# Side-chain swaps in a nanobody against a Wolfebacteria oxidase-domain protein

Target sequence: MNLTEKQKELLNRRKVVALATASKDADPQVTFVEINLVEDDDLVFTDNQMTTARNNILENGKVVLMAFEQDYGYCLKLFGTAQYHTGGERFEYVKHLADNEGFSPRAAVVITIEHVIEFS

Starting nanobody (VHH): QVQLVESGGGLVQAGGSLRLSCAASGSTFSSLNFGWYRQAPGKERELVAAIKRVNGITYYADSVKGRFTISRDNAKNTVYLQMNSLKPEDTAVYYCAARESLYEYDYWGQGTQVTVSS

The target is a pyridoxamine 5'-phosphate oxidase N-terminal domain-containing protein from Candidatus Wolfebacteria. Its site combines strand residues Val16, Thr31, Phe32 and Glu34 with a helical stretch, Ala98 to Asn100, that runs into a loop of Glu101, Gly102 and Phe103. Lys15, Asn48 and Gln49 contribute from other loops. The starting nanobody meets this surface mainly through CDR2, with help from CDR1, CDR3 and the framework.

Residues are numbered sequentially along each chain, not by an antibody scheme. Every structure and every verdict on binding here comes from computation rather than experiment.

## Tyrosine 103 to asparagine

Swapping CDR3 tyrosine 103 to asparagine leaves the prediction level with the starting design. The tyrosine has no lasting contact, and the asparagine only grazes target Ala98, so little is exchanged. Tyr103 stays.

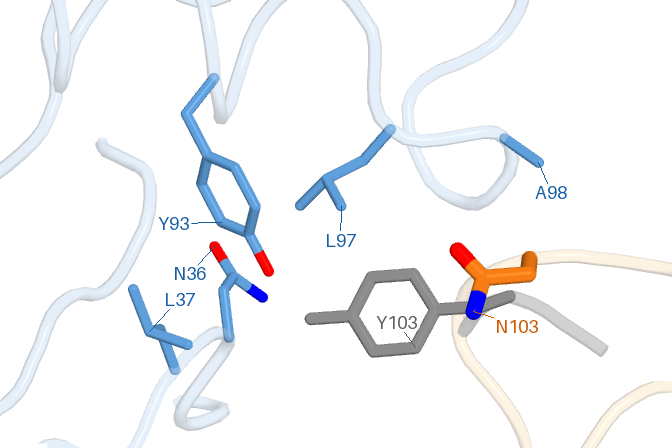
Tyrosine 103 (old side chain, gray) to asparagine (new, orange), with target Asn36, Leu97 and Ala98 in blue. These views use one predicted model apiece and draw its polar contacts as dashes; only those that persist from model to model count as bonds in the text.

## Valine 54 to threonine

The swap of CDR2 valine 54 to threonine comes out behind in the prediction and is dropped. Valine rests against target Val16 and the strand from Phe32 to Glu34, whereas the variant cannot be placed reliably. The two side chains are similar in shape, so the likely cost is bringing a hydroxyl into a largely nonpolar patch.

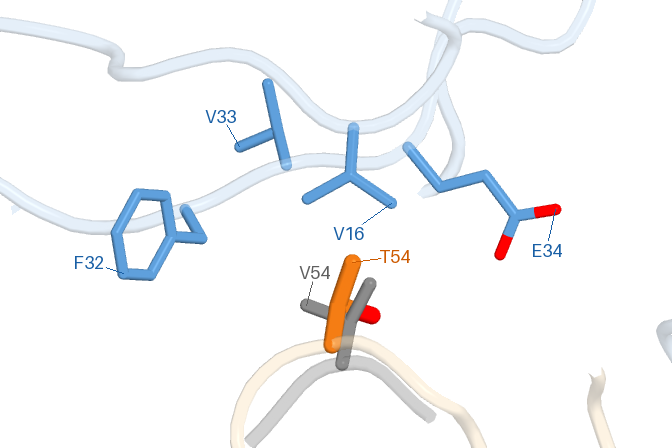
Valine 54 to threonine, beside target Val16, Phe32, Val33 and Glu34.

## Isoleucine 57 to threonine

Changing CDR2 isoleucine 57 to threonine makes no real predicted difference. Both residues lie against target Gln49 and Phe103, suggesting that this spot tolerates a smaller, more polar group. Isoleucine is retained.

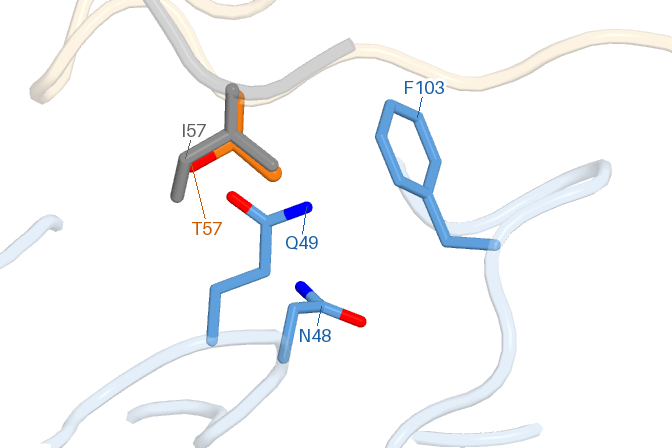
Isoleucine 57 to threonine, with target Asn48, Gln49 and Phe103.

## Lysine 52 to arginine

With CDR2 lysine 52 changed to arginine, the design falls behind in the prediction. Lysine forms a salt bridge with target Asp99, hydrogen-bonds to its backbone and to Asn100, and leans on Phe103. The arginine variant has no trustworthy pose. Because the charge is preserved, the broader guanidinium group may simply fit poorly, and lysine stays.

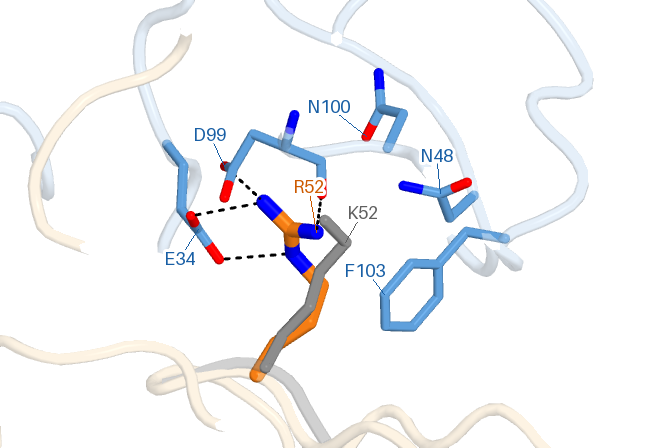
Lysine 52 to arginine, near target Asp99, Asn100 and Phe103.

## Arginine 99 to glutamate

Turning CDR3 arginine 99 to glutamate puts the design far behind in the prediction. Arginine lies against target Ala98 and Asp99, while the variant's placement is uncertain. Repulsion between the new carboxylate and this acidic stretch is a plausible cause. The starting sequence remains the best design so far.

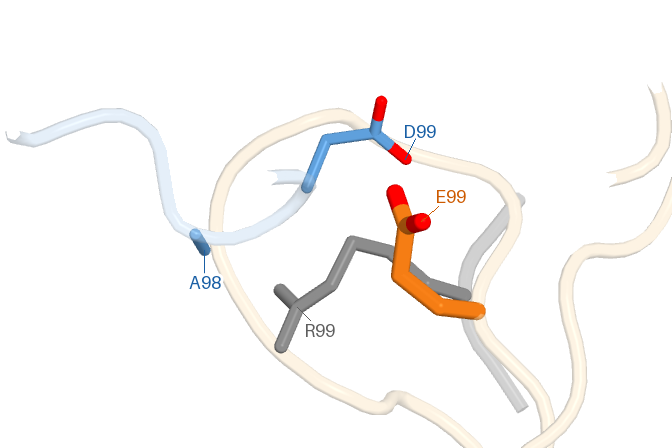
Arginine 99 to glutamate, with target Ala98 and Asp99.

## Tyrosine 59 to glycine

The trial of CDR2 tyrosine 59 to glycine comes out far ahead in the prediction. The tyrosine presses against target Gly102 and Phe103, which glycine scarcely reaches, but neighbouring binder Tyr60 gains a backbone-to-backbone hydrogen bond with target Gly102. Removing the ring probably lets the main chains approach and pair, so a side chain in contact can still be an obstacle. Gly59 is carried forward.

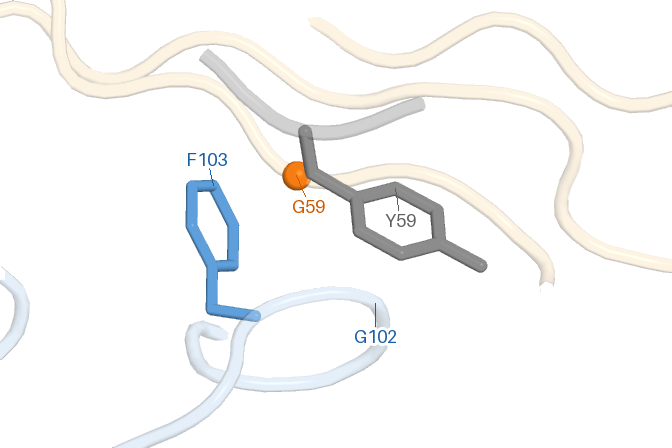
Tyrosine 59 to glycine, beside target Gly102 and Phe103.

## Leucine 102 to glycine

Swapping CDR3 leucine 102 to glycine moves the prediction ahead of the Gly59 design, and the swap is kept. In that design, leucine touches target Asn36 and Asp99 and pairs with the Asp99 backbone. Glycine gives up the packing but still hydrogen-bonds to Asp99 through its own backbone. Binder Ser101 gains a hydrogen bond to target Glu34, while binder Val54 loses touch with target Val33. A more flexible loop may settle better against these acidic residues.

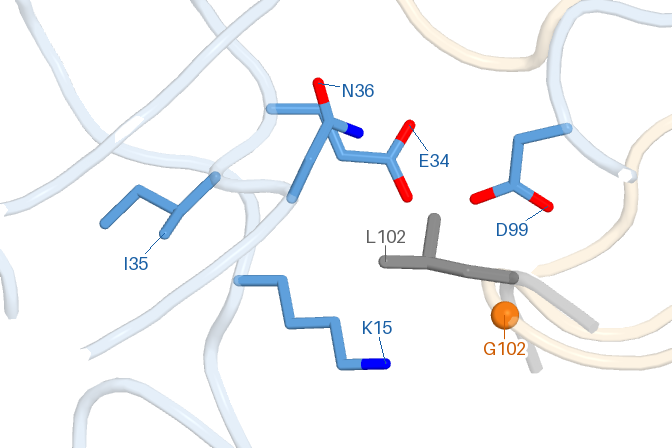
Leucine 102 to glycine, with target Lys15, Glu34, Asn36 and Asp99.

## Glycine 102 to aspartate

Taking the binder's new glycine 102 to aspartate comes out behind in the prediction. Aspartate gains a salt bridge to target Lys15, but it also sets a negative charge near target Asp99, where glycine offers a backbone hydrogen bond. The repulsion and lost bond appear to outweigh the bridge, so glycine remains.

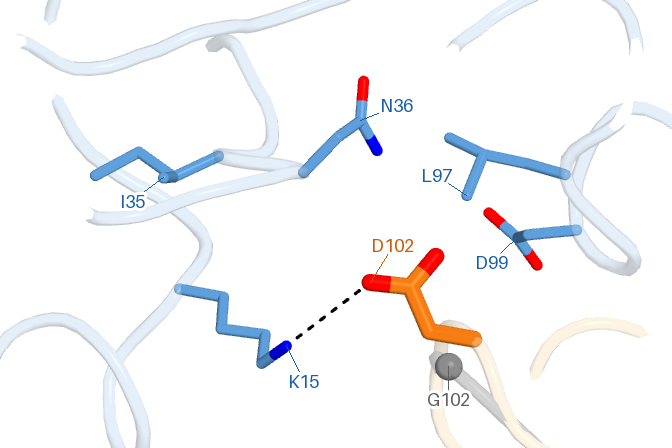
Glycine 102 to aspartate, near target Lys15 and Asp99.

## Glycine 59 to phenylalanine

The prediction drops far behind when binder glycine 59 goes to phenylalanine. The ring restores close packing with target Gly102 and Phe103, but framework Leu47 loses its contact with target Glu101. Both aromatic residues tried here fare much worse than glycine, which points to bulk, rather than tyrosine's hydroxyl, as the problem. Gly59 stays.

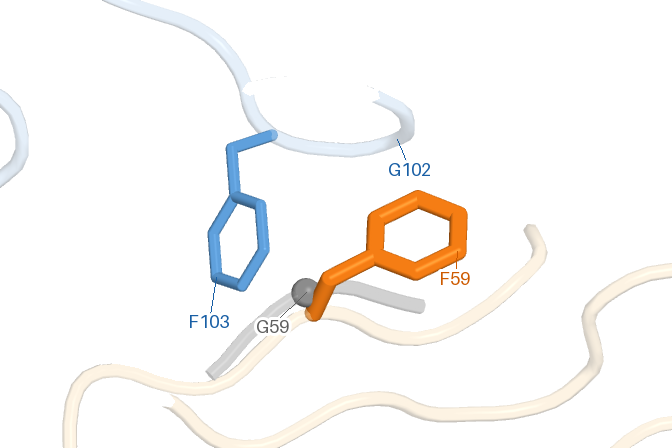
Glycine 59 to phenylalanine, with target Gly102 and Phe103.

## Lysine 52 to glutamine

Binder lysine 52 to glutamine trails the best design so far in the prediction and is set aside. Glutamine still meets target Phe103 but lacks lysine's hydrogen bonds to Asn100 and the Asp99 backbone. Binder Ile57 also parts from target Asn48. Packing alone seems insufficient at this position.

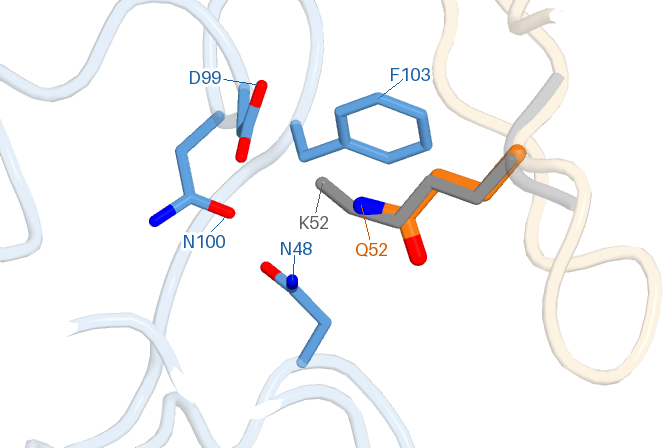
Lysine 52 to glutamine, among target Asn48, Asp99, Asn100 and Phe103.

## Lysine 52 to glycine

Changing the same lysine 52 to glycine lands far behind in the prediction. No dependable pose emerges, but glycine has no side chain to supply either the hydrogen bonds or the contact with target Phe103, which may explain the larger loss. Lysine is again retained.

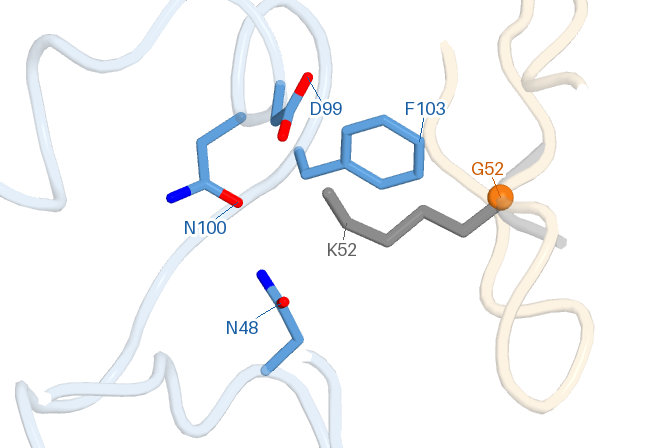
Lysine 52 to glycine, laid onto the earlier design's pose, with target Asp99, Asn100 and Phe103.

## Glutamate 100 to tyrosine

With CDR3 glutamate 100 swapped to tyrosine, the design comes out ahead in the prediction and becomes the best design so far. Glutamate only brushes target Asp99 and tyrosine has no stable partner, so the contacts do not explain the gain. Removing a negative charge near an acidic surface is one possibility.

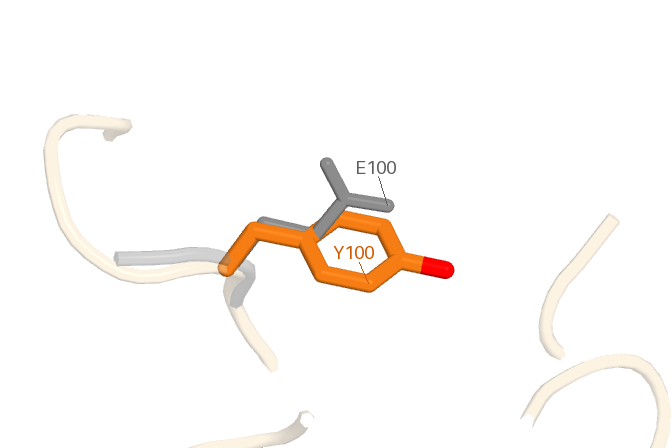
Glutamate 100 to tyrosine, with no target residue close enough to draw.

## Threonine 58 to aspartate

The swap of CDR2 threonine 58 to aspartate finishes behind in the prediction and is not kept. Threonine skims target Gln49 and Phe103, whereas aspartate hydrogen-bonds to Gln49 through both backbone and side chain. These added bonds leave the loss unexplained, although stripping water from a carboxylate could cost more than they return.

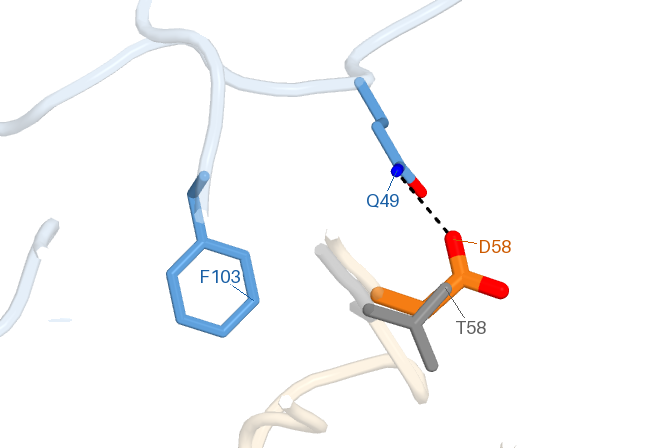
Threonine 58 to aspartate, beside target Gln49 and Phe103.

## Aspartate 106 to proline

Changing CDR3 aspartate 106 to proline gives a predicted tie. Neither residue holds a target contact, yet binder Arg99 trades its interactions with target Asp99 for packing against Ala98 and a salt bridge to Glu101. Binder Leu47 also reaches target Gly102. The gains and losses seem to cancel, and Asp106 stays.

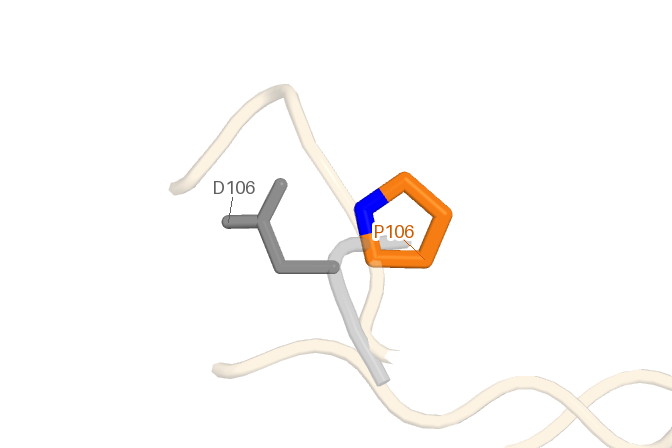
Aspartate 106 to proline, with no target residue within drawing range.

## Serine 101 to asparagine

CDR3 serine 101 to asparagine comes out far behind in the prediction. Serine's hydrogen bond to target Glu34 gives way to glancing contacts with Lys15, Glu34 and Asp99. Binder Arg99 loses its bond to the target Asp99 backbone, and binder Gly102 loses its bond to that same residue. The larger amide probably displaces this part of the loop, so serine is retained.

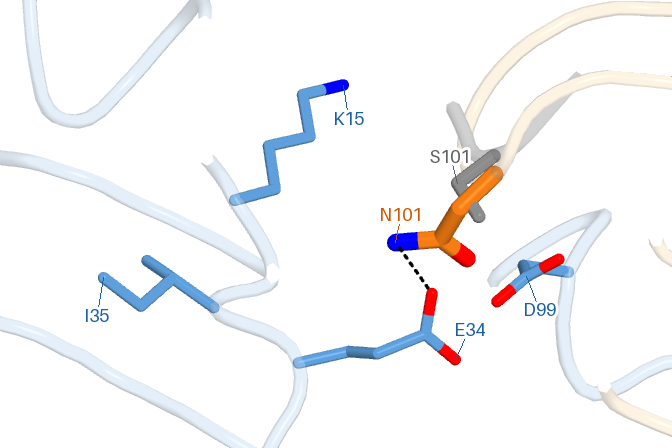
Serine 101 to asparagine, with target Lys15, Glu34 and Asp99.

## Glutamate 104 to threonine

The prediction holds steady when CDR3 glutamate 104 goes to threonine. The swap removes a negative charge close to target Glu101 and leaves a faint contact with Ala98. That repulsion apparently costs little, and the swap is not adopted.

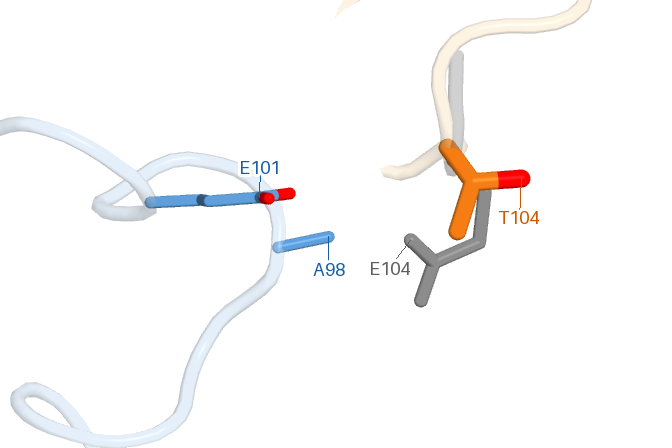
Glutamate 104 to threonine, near target Ala98 and Glu101.

## Serine 31 to asparagine

Swapping CDR1 serine 31 to asparagine comes out neither ahead nor behind in the prediction. Neither side chain engages the target consistently, and serine stays.

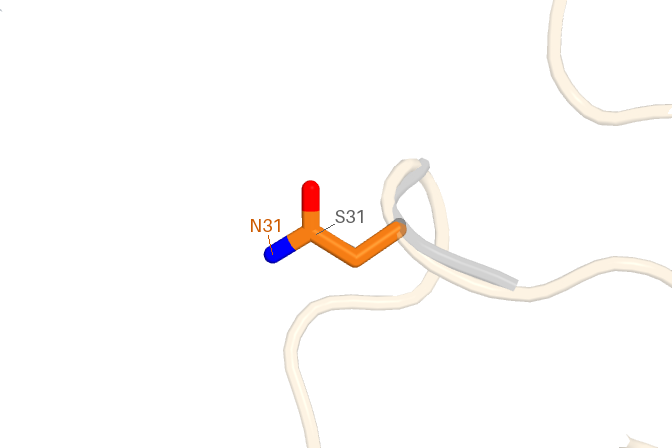
Serine 31 to asparagine, with no target residue near enough to show.

## The resulting design and what the target favors

Best design overall: QVQLVESGGGLVQAGGSLRLSCAASGSTFSSLNFGWYRQAPGKERELVAAIKRVNGITGYADSVKGRFTISRDNAKNTVYLQMNSLKPEDTAVYYCAARYSGYEYDYWGQGTQVTVSS

This design carries tyrosine 59 to glycine, leucine 102 to glycine and glutamate 100 to tyrosine. It comes out far ahead of the start in the prediction, with a confidently modelled interface.

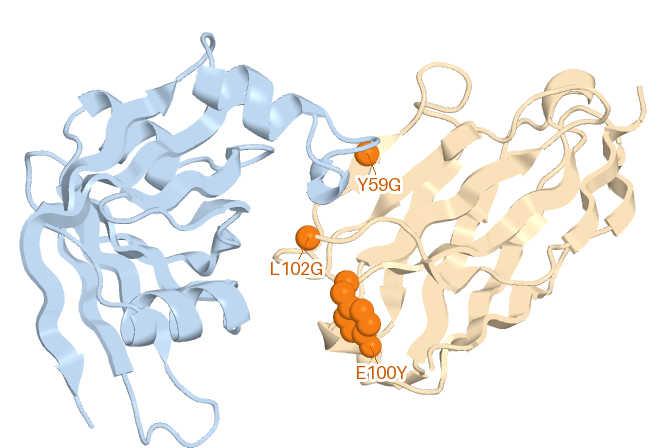
The whole final complex, with the target pale blue, the binder pale orange and side chains that differ from the start as orange spheres.

The predictions favor a binder that approaches closely and hydrogen-bonds with the target's backbone and acidic side chains. In CDR2, they prefer lysine at 52 for target Asp99, Asn100 and Phe103, nonpolar valine at 54 against target Val16 and Phe32, and glycine at 59, which appears to let binder Tyr60 pair with target Gly102. Position 57 accepts isoleucine or threonine. In CDR3, they prefer arginine at 99 and glycine at 102 beside target Asp99, a small hydroxyl at 101 for target Glu34, and tyrosine over glutamate at 100.

They disfavor aromatic bulk at binder position 59, a hydroxyl at 54, a larger amide at 101, and acidic side chains at 58, 99 or 102. On this target, an added contact does not by itself improve predicted binding, and making room for the backbone can be worth more.